Designing a nanobody against the ribonuclease P protein of Buchnera aphidicola

How does a small binding domain hold a surface that is greasy in one place and strongly positive in the next? That is the problem posed by the protein component of ribonuclease P, the enzyme that trims precursor tRNAs. One part of the site is oily, with F21, F25, I37, L39 and I91. Beside it runs a strand, F29 to I33, whose backbone can pair with a binder, and around it sit the basic residues R30, K32, R110, K118 and K119. A binder has to answer both kinds of surface at once.

The binder is a nanobody, numbered sequentially along its chain. Its three variable loops, CDR1, CDR2 and CDR3, do most of the touching. Each mutant below is compared with the reference, the best design up to that point, and replaces it only if predicted to bind better. All structures and binding changes here are computed; none has been checked by experiment.

Target sequence: MNKICLFFFTEEFRLSKAVHFNFVFTKPFRVKISEIILLGRYNSLKNSRIGISISKKNIKYAHERNRLKRVIRETFRVSKCRMIGIDFIIIVTKNAVKINSSIFREKLNRLWLNVFKKKIFYQ

Starting nanobody, the first reference: QVQLVESGGGLVQAGGSLRLSCAASGRTSSIVLMGWFRQAPGKEREFVAAILWSDGSTYYADSVKGRFTISRDNAKNTVYLQMNSLKPEDTAVYYCAAIVVDDDDDTVYDGDTYWGQGTQVTVSS

This is the structural model for those sequences.
Amino acid sequence: MNKICLFFFTEEFRLSKAVHFNFVFTKPFRVKISEIILLGRYNSLKNSRIGISISKKNIKYAHERNRLKRVIRETFRVSKCRMIGIDFIIIVTKNAVKINSSIFREKLNRLWLNVFKKKIFYQ
Amino acid sequence: QVQLVESGGGLVQAGGSLRLSCAASGRTSSIVLMGWFRQAPGKEREFVAAILWSDGSTYYADSVKGRFTISRDNAKNTVYLQMNSLKPEDTAVYYCAAIVVDDDDDTVYDGDTYWGQGTQVTVSS
């Protein structure tokens, strides 16, 4: 709880910065599930950063895009992936509109765990 | 496997224009992101522009904003870089790059980034 309250997304990874594209295009690791494509690359920071891409073309309604963003951010904040020094880009597919927040949260928690396990074993 | 082939480079005078093309072939159905990078002699490769495949959002390095435009043709799996108001400092080999994400199997892979062979752009004074 307290660590979540102290974590701010003011340092969100934004695709608009050239240095972040240099990172993403140089051998990102990836994982894909039906609802989410995750790209990641080590940064030189202690903390991880997250950028979220949800297309109006894929997810028509703003309240749905905001719901999905909120769940992604919340699960990231409590995950061990927050502290492993990775810049993440999360791309939400059209399939995410077909599932409720409870199911989406469960898939995200599993996704974050799989990423953490893989990257901690690499190091 | 994705193969990227750049074209449209050449020699042009300062103030001129060129249009680069990058055609993707092979397993192109899962392209997520495409972009252009450039490398001048003795310098590191640097980001120029990118386009997100899902919604067509475009991104530019500060040095090219307002002069360069990235666009795409999804039917041809091709991206373009329209380069206007060219300057001698734009002289470089321009590389096309693509990020491809194939199956949704919940497996974490090291990345699938594909690069073209490059096309030379030379801007004379």
């Amino acid at each position: 709880m307290n660590k979540i309250c102290l974590f701010f997304f003011t340092e969100e990874f934004r695709l608009s910065k050239a240095v972040h594209f240099n990172f993403v295009f140089t051998k990102p690791f990836r994982v894909k599930i039906s609802e989410i494509i995750l790209l990641g690359r080590y940064n030189s920071l202690k903390n991880s950063r997250i950028g979220i891409s949800i297309s109006k073309k894929n997810i028509k309604y703003a309240h749905e895009r905001n719901r999905l963003k909120r769940v992604i951010r919340e699960t990231f904040r409590v995950s061990k992936c927050r502290m492993i020094g990775i810049d993440f880009i999360i791309i939400v597919t059209k399939n995410a509109v077909k599932i409720n927040s409870s199911i989406f949260r469960e898939k995200l928690n599993r996704l974050w765990l799989n990423v953490f396990k893989k990257k901690i074993f690499y190091q | 496997q994705v193969q990227l082939v750049e074209s449209g480079g050449g020699l042009v005078q300062a103030g001129g224009s060129l249009r680069l093309s990058c055609a993707a072939s092979g397993r192109t159905s899962s392209i997520v992101l495409m972009g252009w990078f450039r490398q001048a002699p003795g310098k590191e490769r640097e980001f120029v522009a990118a386009i997100l495949w899902s919604d067509g959002s475009t991104y530019y390095a500060d040095s090219v904003k307002g002069r360069f435009t990235i666009s795409r043709d999804n039917a041809k799996n091709t991206v373009y870089l329209q380069m206007n108001s060219l300057k001698p400092e734009d002289t470089a080999v321009y590389y096309c790059a693509a990020i491809v994400v194939d199956d949704d199997d919940d497996t974490v892979y090291d990345g699938d980034t594909y690069w073209g062979q490059g096309t030379q752009v030379t801007v004379s004074s």

Q: Which better describes the S30->N + G111->L mutant, with one replacement in CDR1 and one late in CDR3: a stronger binder than the reference, or a weaker one?

A: A weaker one, by prediction, so the starting design stays the reference. The binder's S30 has no steady contact with the target, while G111 pairs backbone to backbone with the target's P28. The model gives no trustworthy placement for the mutant. Leucine's bulk, where glycine has no side chain, may disturb that pairing, though the two replacements were not separated.

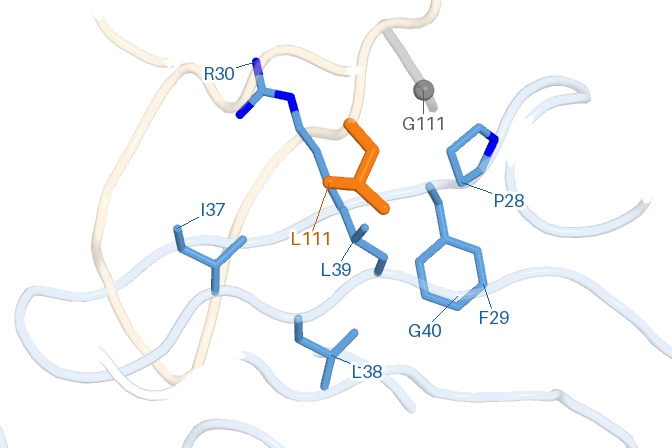
Close-up of G111->L laid onto the earlier design's pose, with the old side chain in gray, the new one in orange and target residues P28, F29, R30, I37, L38, L39 and G40 in blue. Dashes in these pictures mark polar contacts in a single prediction; some don't hold up in repeat predictions, and the text doesn't count them.

Q: Is the S30->R + D102->N mutant, again joining a CDR1 replacement to a CDR3 one, worth synthesizing if my goal is tighter predicted binding?

A: No, it is predicted to bind worse, and the reference is unchanged. D102 only grazes the target's R30 and K32, and the binder's S30 touches nothing steadily. Asparagine removes a negative charge close to two positive residues, which may contribute. The mutant's own contacts can't be read with confidence, so this stays a guess.

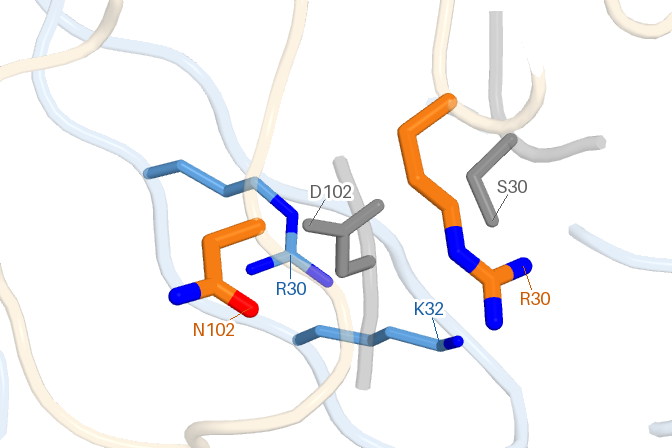
Close-up of D102->N and S30->R, with target residues R30 and K32.

Q: Does D104->N + V108->Y, both in CDR3, leave the predicted binding affinity of the nanobody intact?

A: No, predicted affinity drops, and the mutant is set aside. In the reference, D104 lies against K32 and I33, while V108 sits among F29, V31, V115 and K118. Losing the acid beside K32 plausibly costs some charge attraction. Whether the larger tyrosine also hurts can't be told, since the mutant has no reliable modelled pose.

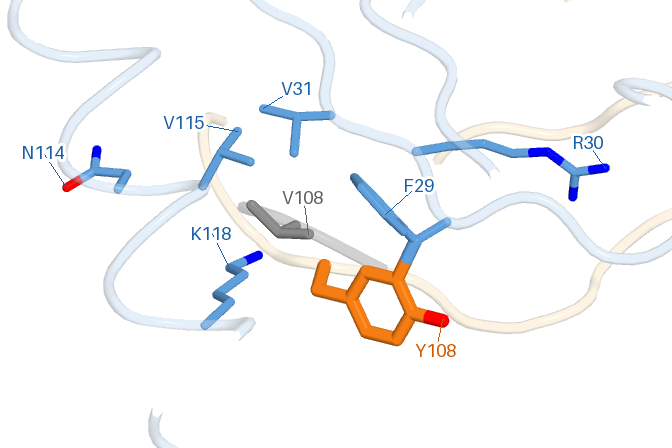
Close-up of V108->Y, with target residues F29, R30, V31, N114, V115 and K118.

Q: Real talk, is V100->Y + T113->V, at two more CDR3 positions, bad news for predicted binding?

A: No, it's neutral news: predicted binding is about the same, and the reference stays. Y100 gains a hydrogen bond from its backbone to R30, where V100 had only a light touch. V113 loses the bond that T113's side chain made to the backbone of F25, but still lies against F25 and adds P28. A polar contact traded for an oily one may roughly cancel out.

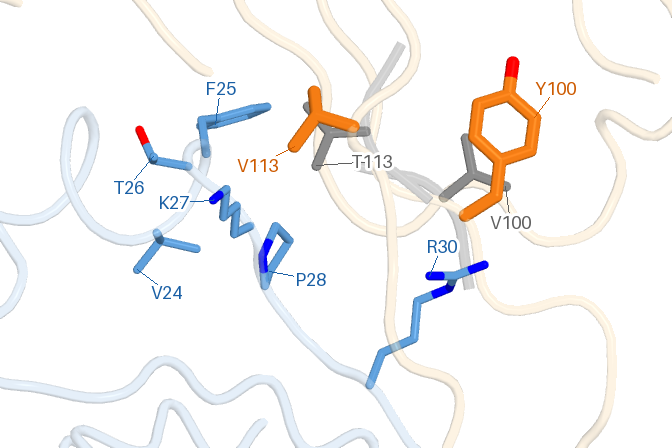
Close-up of T113->V and V100->Y, with target residues V24, F25, T26, K27, P28 and R30.

Q: Sorry for my English, but I want to ask: after I99->N + D106->T + D112->M, all in CDR3, is the predicted binding to the target going down?

A: Yes, it is expected to go down, and the reference is kept. I99 sits among V24, F25, P28 and L39. D106 pairs with K32 backbone to backbone, forms a salt bridge with R110, and also reaches I33 and N114. D112 has no steady contact. A polar asparagine is a poor match for the oily surroundings of I99, which may be part of the cause, but three replacements came together and the mutant's pose is unclear.

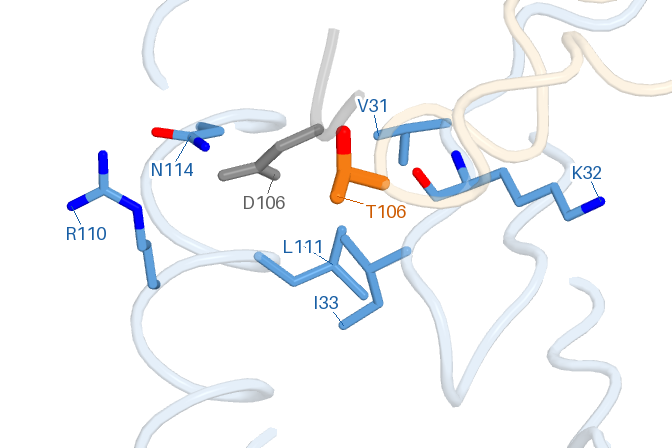
Close-up of D106->T laid onto the earlier design's pose, with target residues V31, K32, I33, R110, L111 and N114.

Q: Could you kindly advise me whether L52->F + Y109->S, one in CDR2 and one in CDR3, weakens or strengthens the predicted grip of this nanobody on the target?

A: It weakens it, according to the prediction, and the reference holds. L52 rests on I91. Y109 rests on R30 and also pairs with it backbone to backbone. Serine has no ring to lay against R30, a likely loss, although the effect of the larger F52 can't be separated from it and no dependable pose is available.

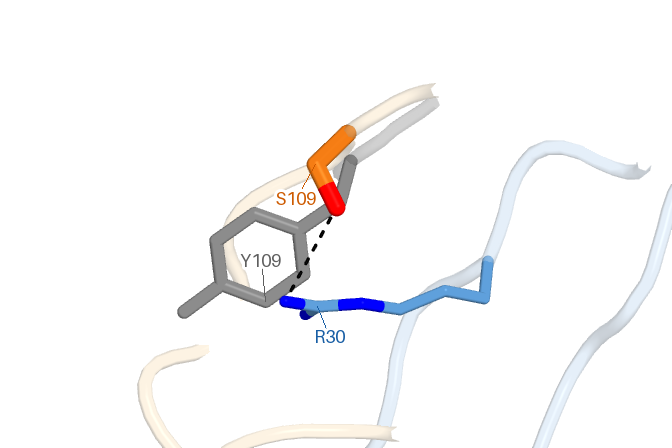
Close-up of Y109->S, with target residue R30.

Q: Which better describes the S57->N + D105->S + D106->G mutant, with one replacement in CDR2 and two neighbors in CDR3: a stronger binder than the reference, or a weaker one?

A: A stronger one, by prediction, and it becomes the new reference. This is surprising on paper, because the salt bridge from D106 to R110 is gone. G106 keeps the backbone pairing with K32 and makes a backbone hydrogen bond to N114. N57 and S105 make only light contacts, N57 with S53 and S55, S105 with K32 and I33. The contacts don't explain the gain, and no single replacement can claim it.

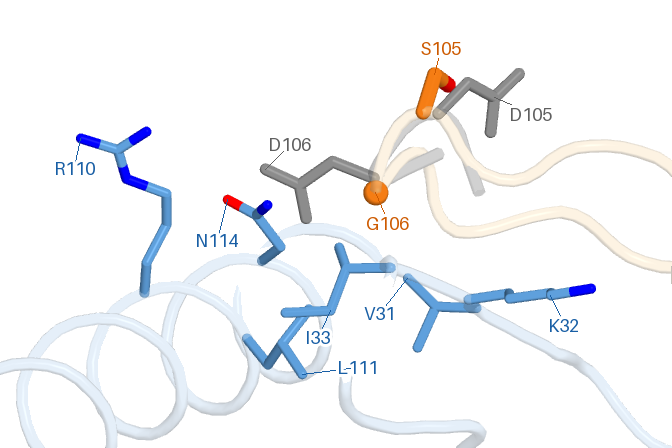
Close-up of D106->G and D105->S, with target residues V31, K32, I33, R110, L111 and N114.

Q: Is the L52->Q + I99->Y + D112->S mutant, one replacement in CDR2 and two in CDR3, worth synthesizing if my goal is tighter predicted binding?

A: No, it is predicted to bind far worse, and the reference remains. L52 sits on I91, and I99 on F25, P28 and L39, both oily contacts. D112 only brushes K27 and R30. A polar glutamine against I91 is a likely weak point, but the share of each replacement is unknown and the mutant's placement is not reliable.

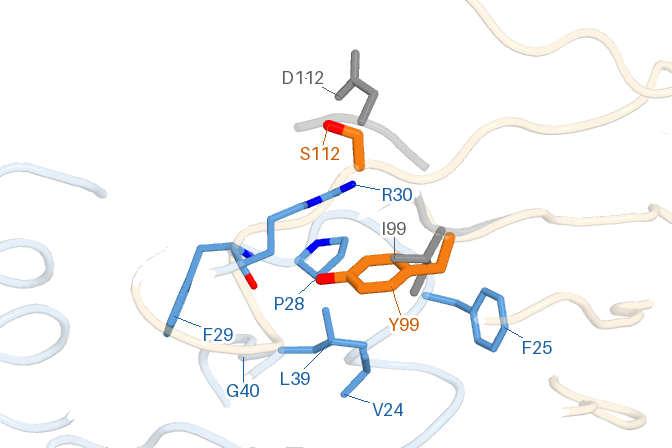
Close-up of I99->Y and D112->S laid onto the earlier design's pose, with target residues V24, F25, P28, F29, R30, L39 and G40.

Q: Does G106->N + D110->A, both in CDR3, leave the predicted binding affinity of the nanobody intact?

A: No, predicted affinity drops sharply, and the mutant is dropped. G106 holds K32 and N114 through its backbone. D110 only lightly touches P28 and F29 in this reference, though it formed a salt bridge with K119 in the starting design. Alanine removes a negative charge from a basic neighborhood, one possible reason. The mutant's contacts are too uncertain to settle it.

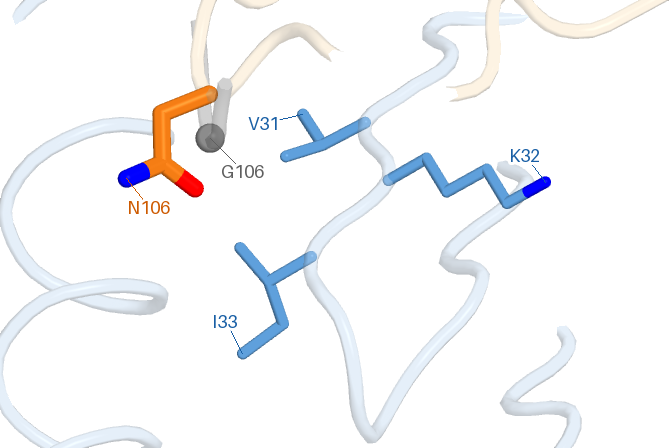
Close-up of G106->N, with target residues V31, K32 and I33.

Q: Real talk, is L33->W + T113->Q, one in CDR1 and one in CDR3, bad news for predicted binding?

A: No, it's neutral news: the predicted binding is level, and the reference stays. W33 lies on F25 just as L33 did. Q113 keeps a side-chain hydrogen bond to the backbone of T26 but loses the one to F25, along with its packing there. Nearby, the binder's F37, F47 and L52 shift their contacts around F25. Gains and losses seem to balance.

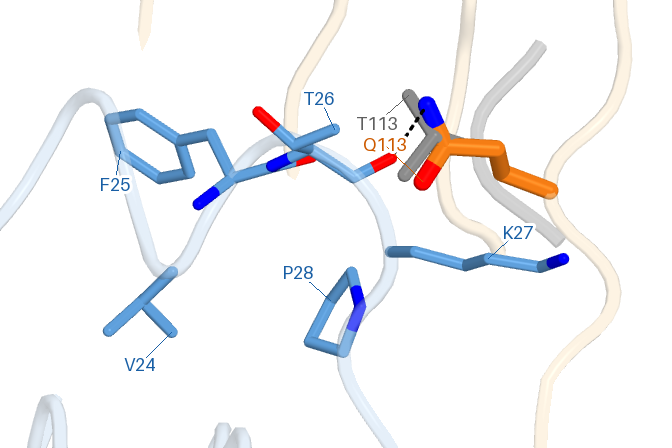
Close-up of T113->Q, with target residues V24, F25, T26, K27 and P28.

Q: Sorry for my English, but I want to ask: after Y59->F + I99->E + G106->F, one in CDR2 and two in CDR3, is the predicted binding to the target going down?

A: Yes, the prediction is a large drop, and the reference is kept. Y59 covers L15 and F21, I99 lies on the oily patch of F25, P28 and L39, and G106 bonds through its backbone to K32 and N114. Putting the charged E99 among oily residues is a plausible culprit. Still, F59 and F106 are neither cleared nor blamed, because the pose is not trustworthy.

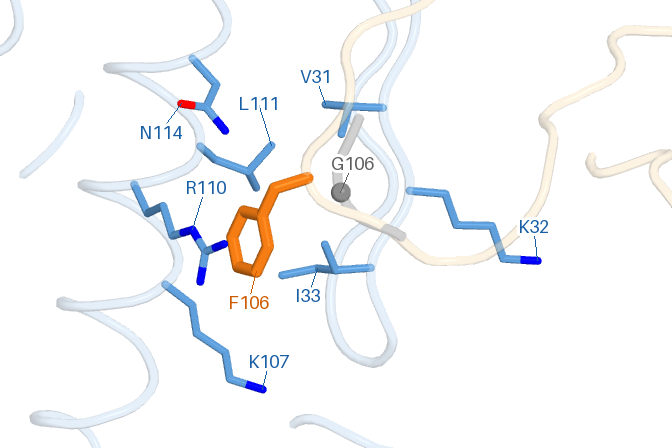
Close-up of G106->F, with target residues V31, K32, I33, K107, R110, L111 and N114.

Q: Could you kindly advise me whether L33->F + T113->V, one in CDR1 and one in CDR3, weakens or strengthens the predicted grip of this nanobody on the target?

A: Neither; the predicted grip is essentially unchanged, and so is the reference. F33 spreads from F25 onto F21 and L39. V113 loses the side-chain hydrogen bonds to the backbone of F25 and T26, while gaining P28. The wider oily contact may be paying for the lost polar ones.

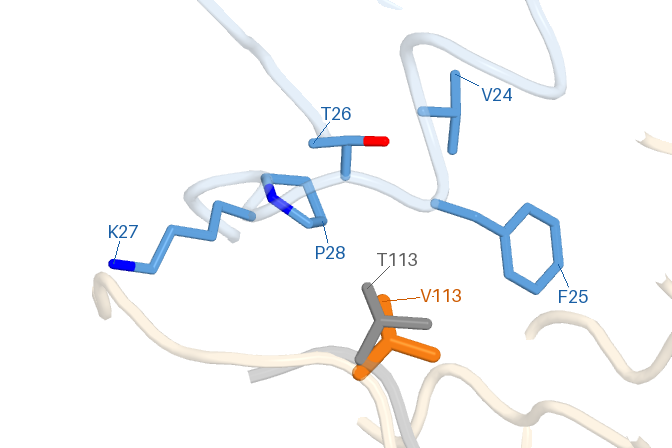
Close-up of T113->V, with target residues V24, F25, T26, K27 and P28.

Q: Which better describes the L33->Y + L52->I mutant, one replacement in CDR1 and one in CDR2: a stronger binder than the reference, or a weaker one?

A: A stronger one, by prediction, and it is the new reference. Y33 lies on F25 and L39, and its side chain also hydrogen-bonds to the backbone of F25. I52 keeps I91 and adds F25. Tyrosine offers both a ring and a polar group, which may suit an oily residue with a reachable backbone. I52 may share the credit, as may a new backbone hydrogen bond from S54 to N58.

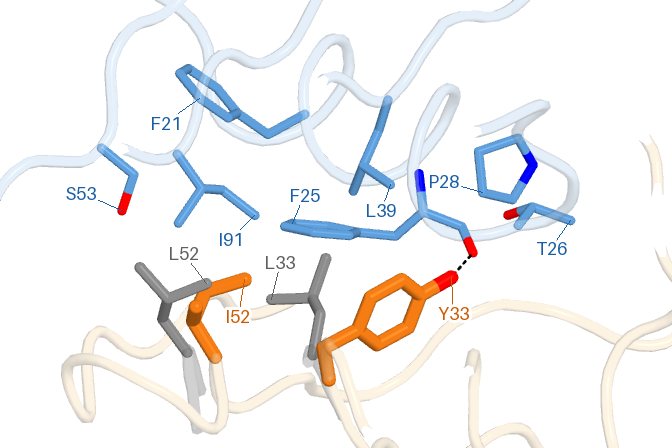
Close-up of L33->Y and L52->I, with target residues F21, F25, T26, P28, L39, S53 and I91.

Q: Is the S54->E + V100->L mutant, one replacement in CDR2 and one in CDR3, worth synthesizing if my goal is tighter predicted binding?

A: Yes, likely worth it: predicted binding improves, and this mutant becomes the reference. E54 keeps the backbone hydrogen bond to N58, adds one from its side chain, and reaches I91 and T93. L100 keeps the same backbone bond to R30 that V100 had. The new contacts are mostly at E54, whose longer polar side chain probably helps, but L100 was not tested apart.

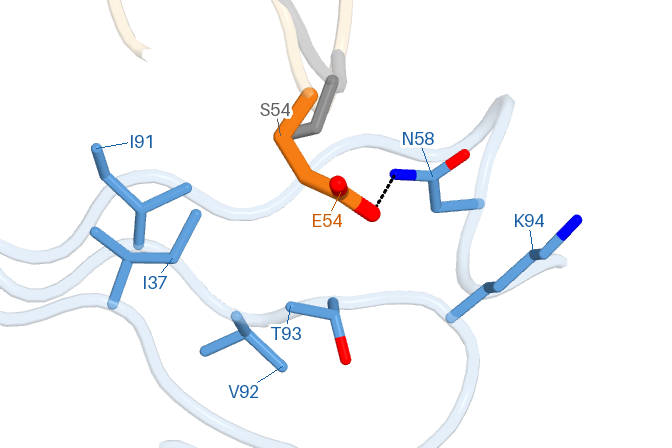
Close-up of S54->E, with target residues I37, N58, I91, V92, T93 and K94.

Q: Does Y59->N + V101->I + D110->N, one in CDR2 and two in CDR3, leave the predicted binding affinity of the nanobody intact?

A: No, predicted affinity drops, and the reference stands. N59 still touches F21 but loses L15 and the hydrogen bond to S53. I101 makes the same contacts with R30 and K32 as V101. N110 keeps its backbone bond to R30, yet the salt bridge with K119 becomes an ordinary hydrogen bond. Losing that charge pair is a reasonable partial explanation.

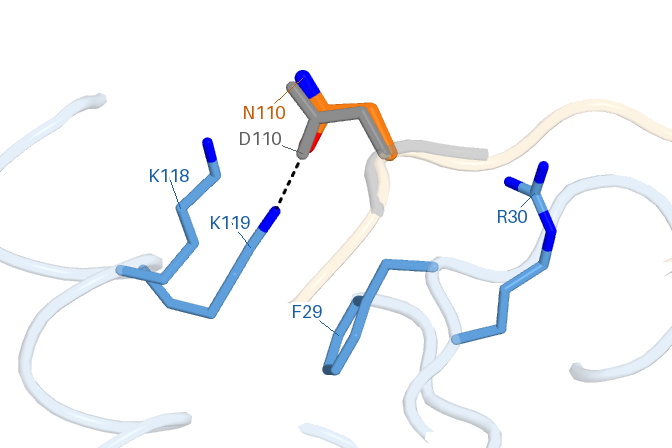
Close-up of D110->N, with target residues F29, R30, K118 and K119.

Q: Real talk, is Y59->K + A98->Y, one in CDR2 and one in CDR3, bad news for predicted binding?

A: No, it's neutral news: the model expects about the same binding, and the reference is not replaced. K59 loses L15 and the bond to S53, but lies along F21 and F25, perhaps through the oily part of its chain. Position 98 has no steady contact before or after. So the contacts Y59 makes with L15 and S53 may not be essential.

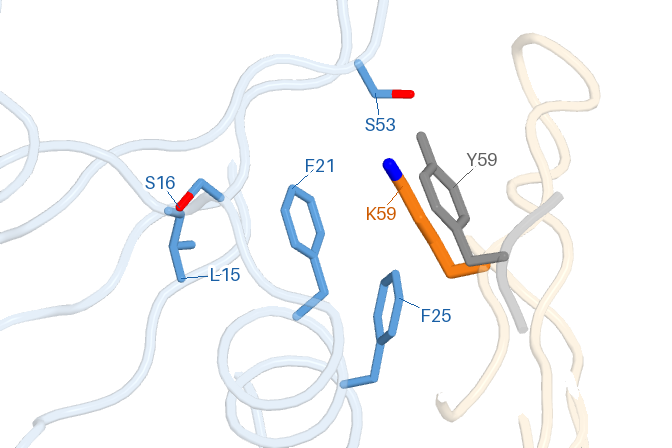
Close-up of Y59->K, with target residues L15, S16, F21, F25 and S53.

Q: Sorry for my English, but I want to ask: after D55->G + G106->Y, one in CDR2 and one in CDR3, is the predicted binding to the target going down?

A: No, it is predicted to go up instead, and this mutant becomes the reference. Y106 gives up the backbone pairing with K32 but covers I33, R110 and L111, and bonds through its backbone to N114. G55 swaps a hydrogen bond to S53 for a backbone one to S55. An aromatic ring can suit both the oily residues and the positive R110, a likely but unisolated source of the gain.

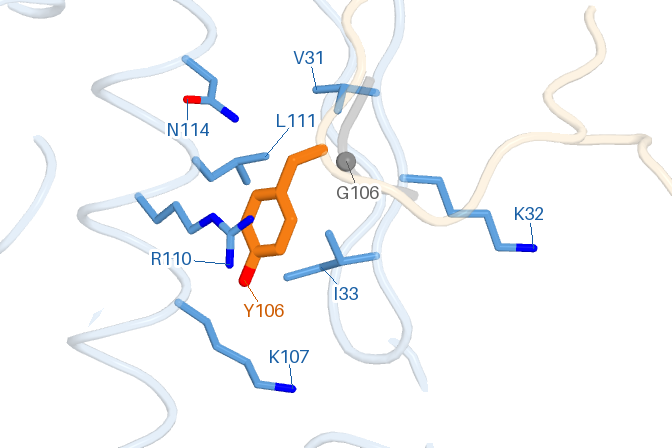
Close-up of G106->Y, with target residues V31, K32, I33, K107, R110, L111 and N114.

No further mutants follow, so this one is the overall best, and it is predicted to bind far better than the starting nanobody. It carries L33->Y, L52->I, S54->E, D55->G, S57->N, V100->L, D105->S and, by way of glycine, D106->Y.

Best design: QVQLVESGGGLVQAGGSLRLSCAASGRTSSIVYMGWFRQAPGKEREFVAAIIWEGGNTYYADSVKGRFTISRDNAKNTVYLQMNSLKPEDTAVYYCAAILVDDDSYTVYDGDTYWGQGTQVTVSS

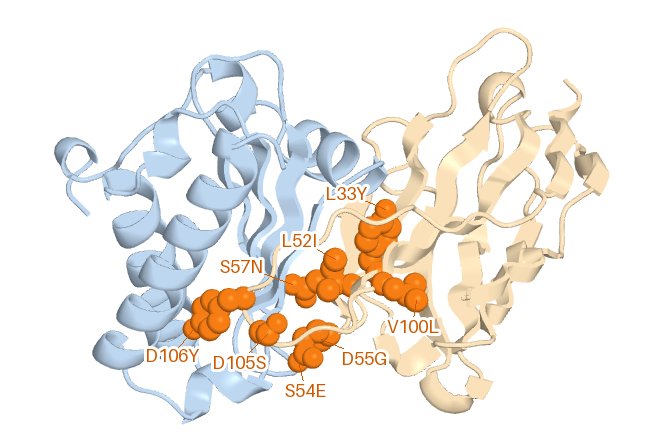
The whole complex, with the target in pale blue, the binder in pale orange, and the side chains that differ from the start as orange spheres.

Q: So what does this target want from a binder?

A: The predictions favor an oily center around F25, L39 and I91. Position 99 should probably stay isoleucine, since asparagine, tyrosine and glutamate all appear in losing mutants, though never alone. At 52, isoleucine sits in a winning pair, while phenylalanine and glutamine sit in losing sets. At 33, tyrosine comes with a gain, whereas tryptophan and phenylalanine come out level, which hints that a ring with a polar group suits this spot.

Along the strand from F29 to I33, the binder's backbone does much of the holding, so G111 and Y109 look worth keeping. Acids are not equally useful everywhere. D110, facing K119, seems worth protecting, as both of its replacements came in losing mutants. D105 and D106 could be replaced in a winning one. Position 106 is sensitive to its residue or its company: glycine and tyrosine appear in gains, threonine, asparagine and phenylalanine in losses.

At the edge, a glutamate at 54 fits near N58 and T93. Position 113 looks forgiving, since valine and glutamine there leave predicted binding level. Position 59 is less clear: lysine comes out level, but phenylalanine and asparagine sit in losing sets. What to avoid, above all, is swapping the oily side chains at 52 and 99 for polar or charged ones, or stripping the acid that faces K119. Because the replacements were tried in groups, these are leanings to test one at a time.